A nanobody against an elongation factor G-binding protein

How does a binder grip a site that is both oily and charged? The target, a Micrococcales elongation factor G-binding protein with a C-terminal treble-clef zinc-finger domain, offers a hydrophobic loop, a glutamate-rich helix and a loop of mixed charge. Covering the oily parts risks stripping water from the charged ones. Every structure and binding effect here is a computed prediction, not an experimental finding.

Target: MQPLSEKTIRSAFVNASRSETKKLTLPENFATLDWENLEYLGWRDPKMPQRGYLVHSNAAGQTRALLLRSADGTRKRSSLAMCDMCRDVNIPCYVGVFSTRRAGQPGRDGDTLGTMICSNFECSTNVRIPPPKNAIYPDPMVVVAERIELLDERVNSFIGRV

Starting nanobody: QVQLQESGGGLVQAGGSLKLSCTASGLTFSNYIFGWFRQIARKKREFVASIFPSGKRINYLDSVKGRFIISRDDAKNTLYLQMNSLKPEDTAVYYCAAVDFYDRNNRGDEDIYWGQGTQVTVSS

Numbering runs sequentially along each chain, without an antibody scheme. Mutations are always in the binder. Its CDR2 faces the helix around target E146, its CDR1 and framework cover target I136, and its CDR3 reaches the loop around target D88.

1. Is the interaction likely to be reinforced by S50T/F52E/A97S/R104F? Prediction: No, likely badly undermined. In CDR2, E52 gives up the ring's contact with target Y137 and V143 and brings negative charge beside target E146, a plausible repulsion. In CDR3, F104 leaves target M82, V89 and N90 for D88 and R147. The starting design stays.

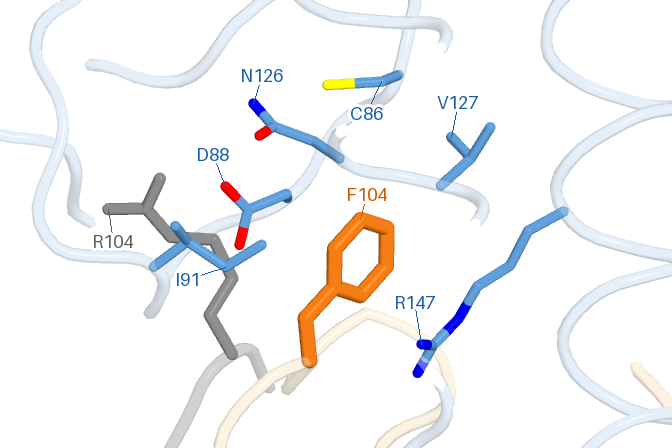
R104F near target D88 and R147, with the old binder laid onto the new pose; old side chains are gray, new ones orange and target residues blue. Here and below, any dashes link polar atoms that lie close in one sampled model; the text follows the consensus of the predictions, so the two can differ.

2. Does S50I/P53N/R57K/G108Y favour binding or disfavour it? Prediction: Strongly disfavours it. Binder S50 originally hydrogen-bonds to the backbone of target I136, and R57 pairs with target E146 and E149. The mutant cannot be placed reliably, so the cause stays open.

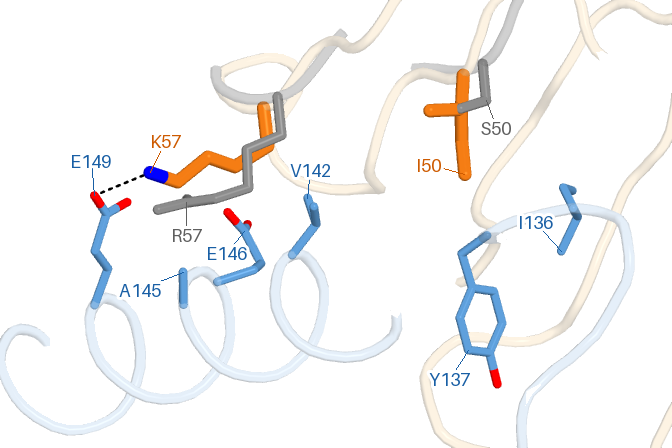
R57K and S50I with target I136, E146 and E149.

3. Can you tell me whether I33Y/F34W improves affinity? Prediction: No, affinity drops. In CDR1, Y33 keeps target I136 and Y137 and adds V143, while W34 only grazes I136. Binder R57 loses target V142, so the added bulk may displace neighbouring loops.

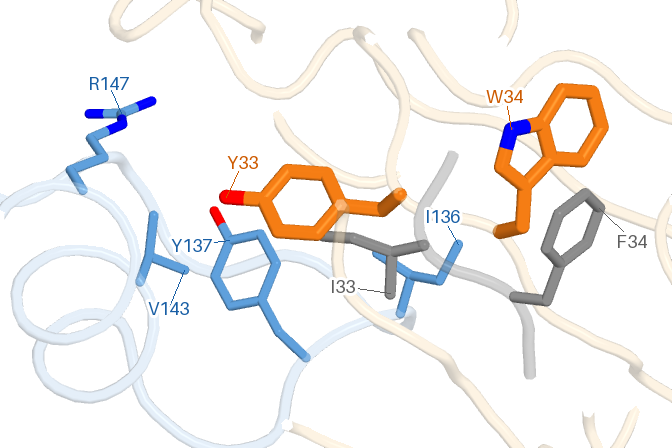
I33Y and F34W with target I136, Y137 and V143.

4. Is the interaction likely to be reinforced by G108N? Prediction: No, likely left as is. This CDR3 position hydrogen-bonds to target N134 through its backbone, which asparagine does just as glycine does.

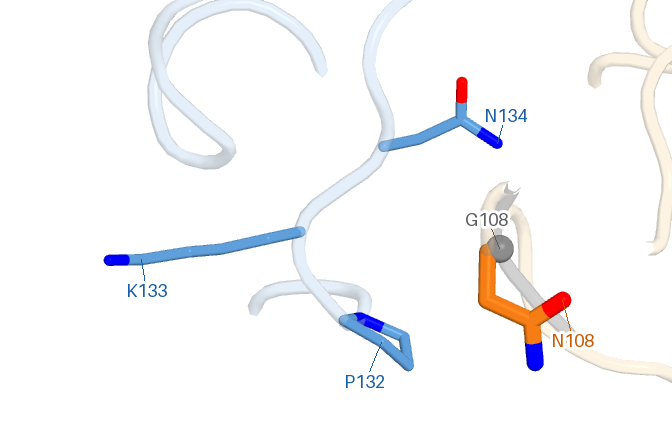
G108N beside target N134.

5. Does A97D/Y102I/N105D/G108Y favour binding or disfavour it? Prediction: Disfavours it. These CDR3 mutations cost Y102's contacts with target D88 and L150 and G108's bond to target N134. Neither aspartate finds a partner, and D97 lies near the oily target I136, where charge is probably unwelcome.

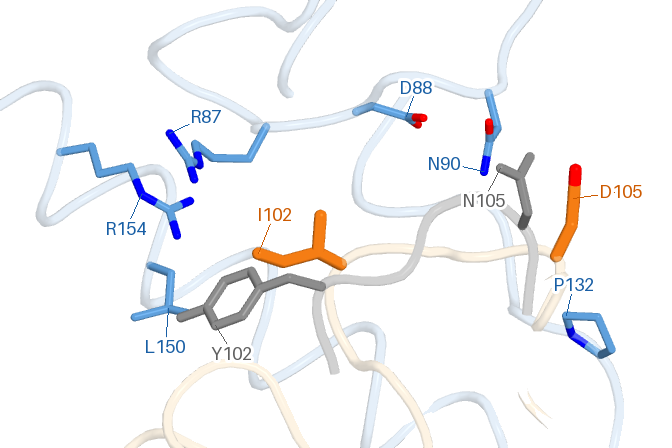
Y102I and N105D with target D88, N90 and L150.

6. Would you say F52R improves affinity? Prediction: No, affinity drops sharply. Arginine forms a salt bridge with target E146 but abandons target Y137, V142 and V143. Since both charges have now fared badly here, this partly hydrophobic patch seems to prefer an uncharged neighbour.

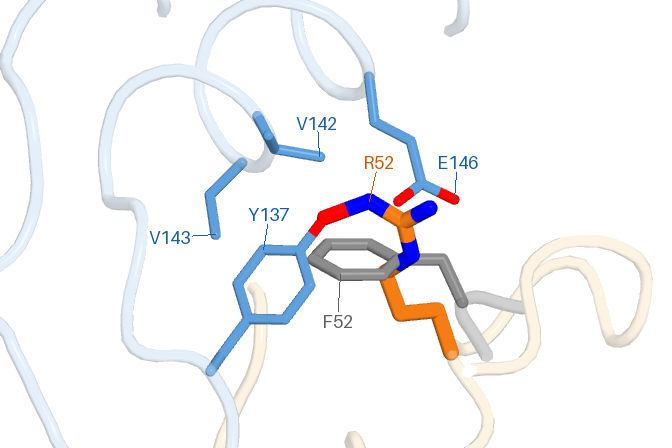
F52R with target Y137, V142, V143 and E146.

7. Is the interaction likely to be reinforced by F34N/S50I/F101I/Y102G? Prediction: No, likely left as is. I50 still touches target I136, without the hydrogen bond. I101 holds target V143, E146 and R147, though it and G102 both let go of L150. Binder R104 gains a salt bridge to target D88, perhaps compensating.

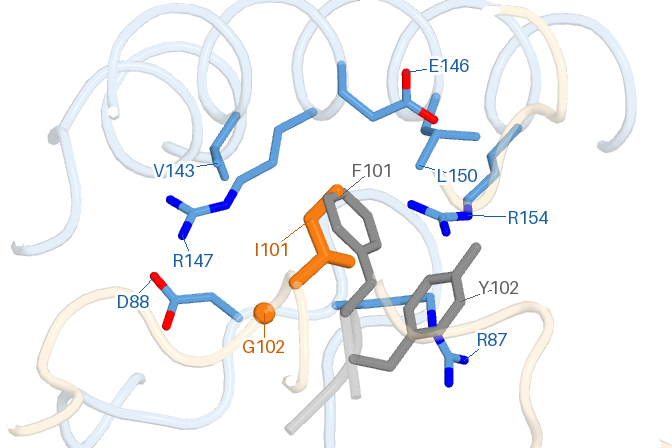
F101I and Y102G with target D88, V143, R147 and L150.

8. Does Y102K favour binding or disfavour it? Prediction: Neither, it seems. The tyrosine rests against target D88 and L150, whereas lysine merely brushes the D88 loop and forms no salt bridge. The ring appears dispensable in this setting.

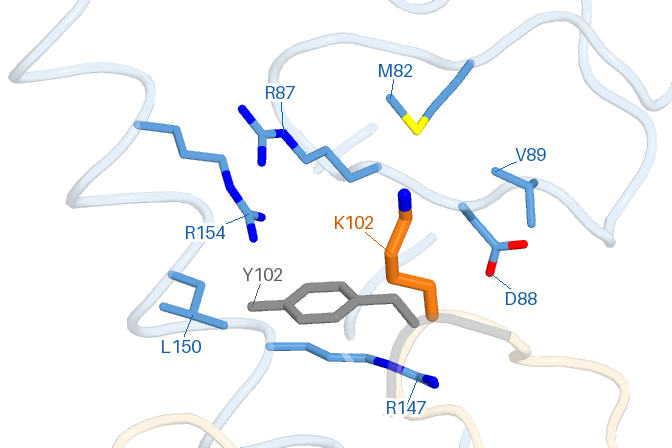
Y102K near target R87, D88 and L150.

9. Can you tell me whether R57L/F101V improves affinity? Prediction: No, affinity is steady. L57 forfeits the salt bridges to target E146 and E149. The smaller V101 keeps target V143 and gains a backbone bond to R147. New contacts elsewhere, including binder N31 with target R87, may offset the losses.

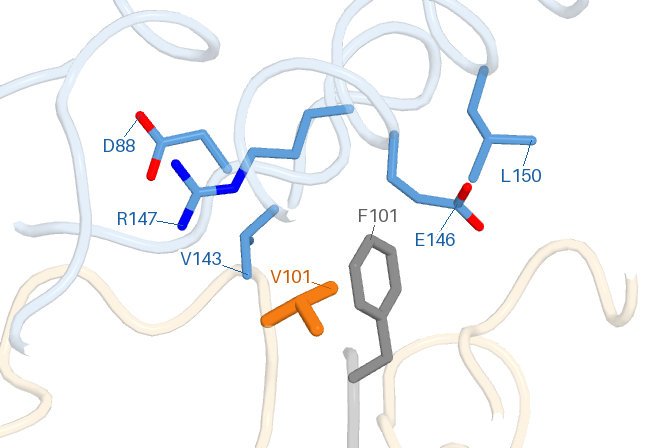
F101V with target V143, E146 and R147.

10. Is the interaction likely to be reinforced by F101Y/G108A? Prediction: No, likely badly undermined. No trustworthy complex emerges. F101 sits against target V143, E146, R147 and L150, where an added hydroxyl might not fit, but G108A is not tested separately.

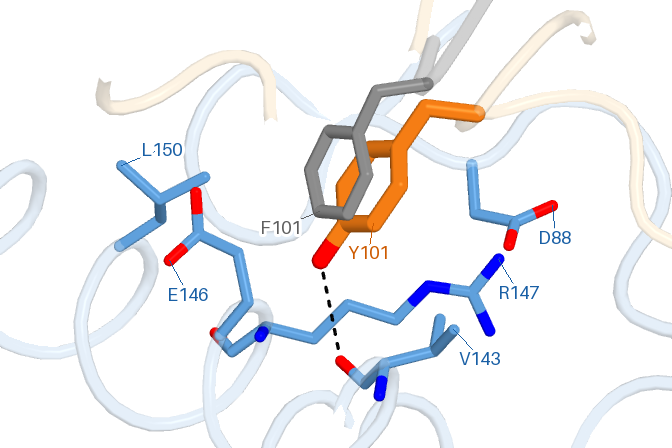
F101Y with target V143, E146, R147 and L150.

11. Does G35Y/R57Y/F101L/N106D favour binding or disfavour it? Prediction: Strongly disfavours it. The binding geometry is too uncertain to read. A ring replacing G35, close to target I136, could crowd the interface, but the helix contacts R57 and F101 change too.

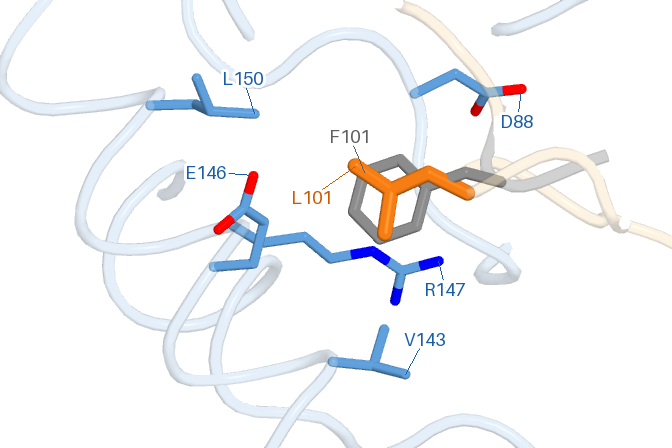
F101L with target V143, R147 and L150.

12. Would you say I33P/P53D/Y102R/N105Y improves affinity? Prediction: No, affinity drops sharply. The model finds no dependable placement, so explanations are guesses. Proline could distort CDR1 where I33 meets target I136 and Y137, and D53 puts an acid near target E146.

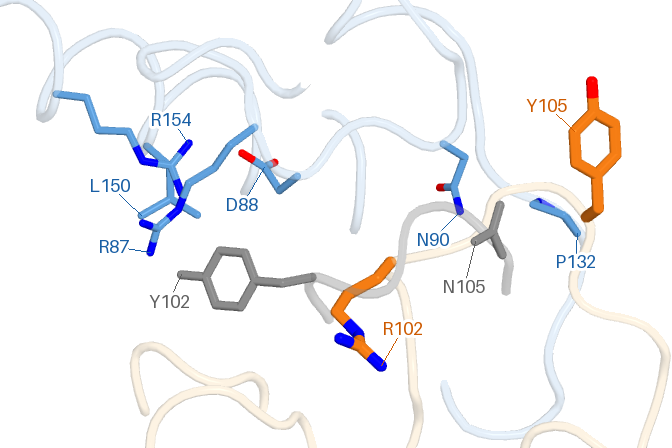
Y102R and N105Y near target D88 and N90, with the variant laid onto the earlier design's pose.

13. Is the interaction likely to be reinforced by I33V/S54R/R57I/V99A? Prediction: No, likely badly undermined. R54 reaches target E153 but sacrifices the serine's hydrogen bonds to E146, and I57 cannot form salt bridges. V33 loses target Y137, and A99 slackens on I136. Loosening helix and loop together may be too costly.

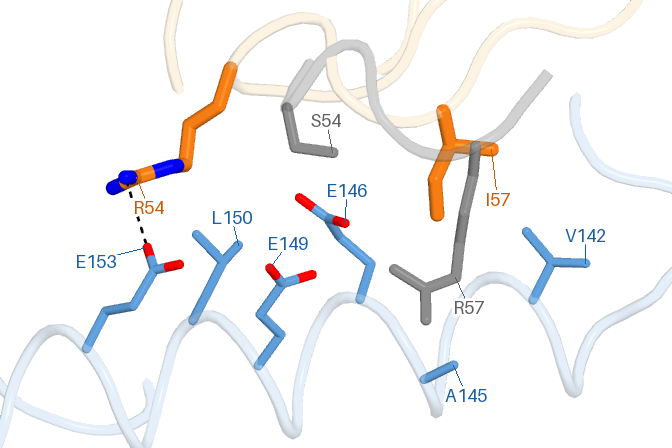
R57I and S54R with target E146, E149 and E153.

14. Does K56R favour binding or disfavour it? Prediction: Favours it. In CDR2, lysine pairs only with target E153, while arginine engages both E149 and E153. Its broad guanidinium group plausibly spans these glutamates, one helical turn apart. This replaces the starting sequence as the best design so far.

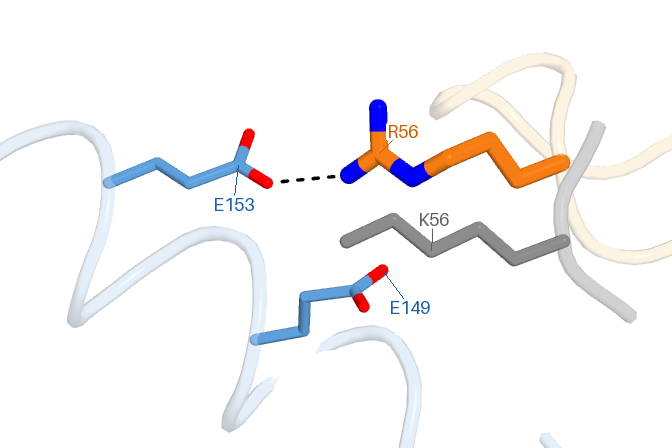
K56R with target E149 and E153.

15. Can you tell me whether adding D100F/D103N improves affinity? Prediction: Yes, affinity improves. In CDR3, D100 has no stable partner, whereas F100 lies against target V89. N103 loses the aspartate's hydrogen bond to target N90 and makes only light contact. Hydrophobic burial, or less negative charge near target D88, could explain the gain. Both mutations carry forward.

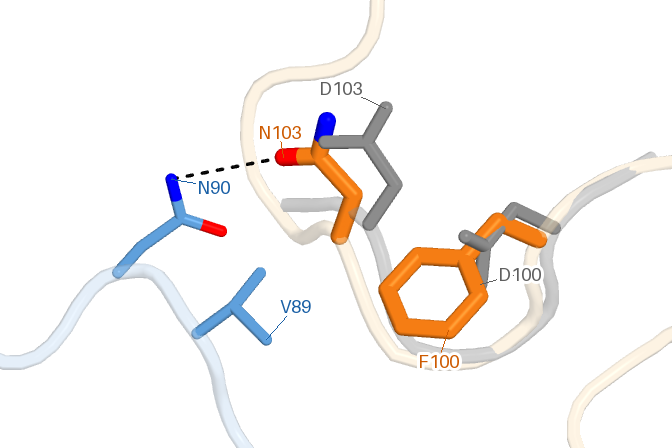
D103N and D100F with target V89 and N90.

16. Is the interaction likely to be reinforced by I33G/I51V/F52T/N106D? Prediction: Yes, likely reinforced. G33 largely releases target I136 and Y137, but the backbones of binder F34 and V51 now hydrogen-bond to Y137, perhaps because smaller side chains make room. The uncharged T52 keeps Y137 and hydrogen-bonds to target E146, while D106 only skims target P132 and R147. The set is kept, with no member individually credited.

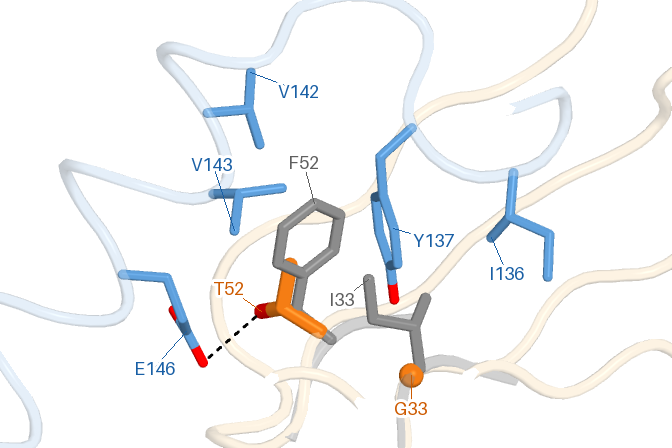
F52T and I33G with target I136, Y137 and E146.

17. Does F100D favour binding or disfavour it? Prediction: Disfavours it. In the best design so far, F100 covers target M82 and V89, and restoring aspartate leaves no lasting contact. This single reversal supports a real contribution from the hydrophobic ring, so F100 stays.

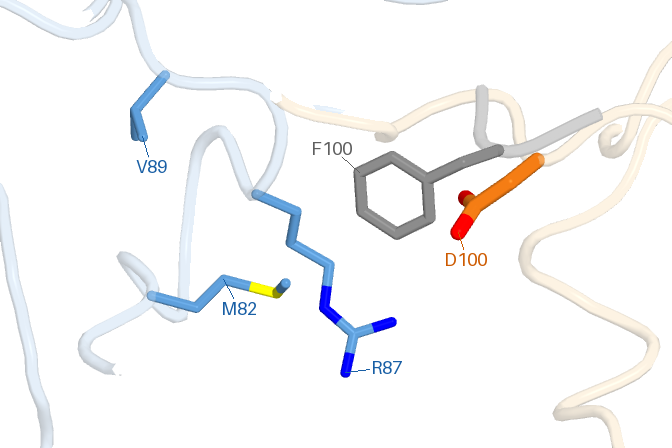
F100D with target M82 and V89.

18. Would you say R56K/R57H/Y102L/N103Y improves affinity? Prediction: No, affinity drops sharply. K56 loses target E153, and H57 loses the salt bridges to E146 and E149. L102 cannot keep the tyrosine's bond to target R154. Y103 gives up the hydrogen bonds that N103 by now makes with target D88, V89 and R147. These polar losses probably add up.

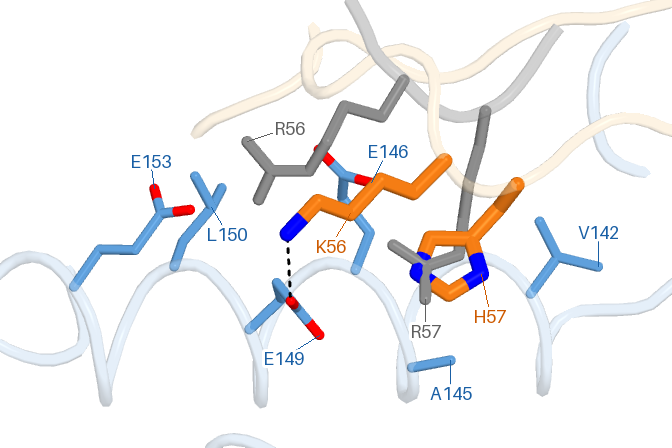
R57H and R56K with target E146, E149 and E153.

The overall best is design 16, carrying I33G/I51V/F52T/K56R/D100F/D103N/N106D. It is predicted to bind far better than the start, with a confidently modelled interface.

Final nanobody: QVQLQESGGGLVQAGGSLKLSCTASGLTFSNYGFGWFRQIARKKREFVASVTPSGRRINYLDSVKGRFIISRDDAKNTLYLQMNSLKPEDTAVYYCAAVFFYNRNDRGDEDIYWGQGTQVTVSS

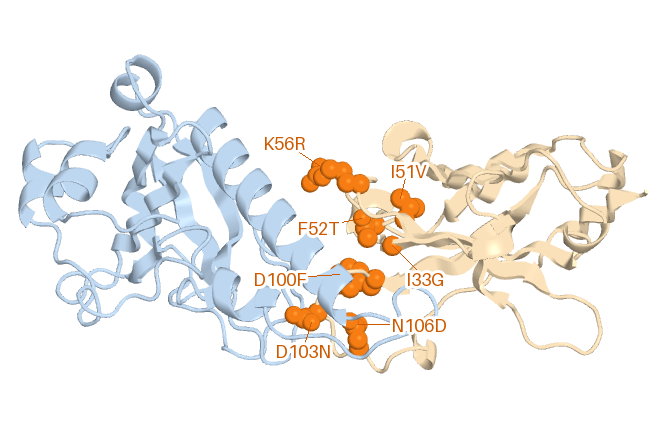
The whole final complex, target pale blue and binder pale orange, with side chains that differ from the start as orange spheres.

So what does this target want? Along its acidic helix, the predictions favour arginine at binder position 56 for target E149 and E153, and small hydroxyl residues at 52 and 54 for E146. Binder R57 adds salt bridges, though one design does without them at no evident cost.

Around target I136 and Y137, they favour hydrophobic cover from binder F37, V99 and I112, with room for backbone hydrogen bonds from 34 and 51. In CDR3, they favour phenylalanine at 100 over target M82 and V89, a hydrophobic residue at 101 against V143, and asparagine at 103 beside D88. Position 102 looks tolerant in the starting design, as does 108 to asparagine.

The predictions argue against charge at 52, aspartate at 100, added bulk at 33 and 34 together, and a new salt bridge bought by surrendering a close fit.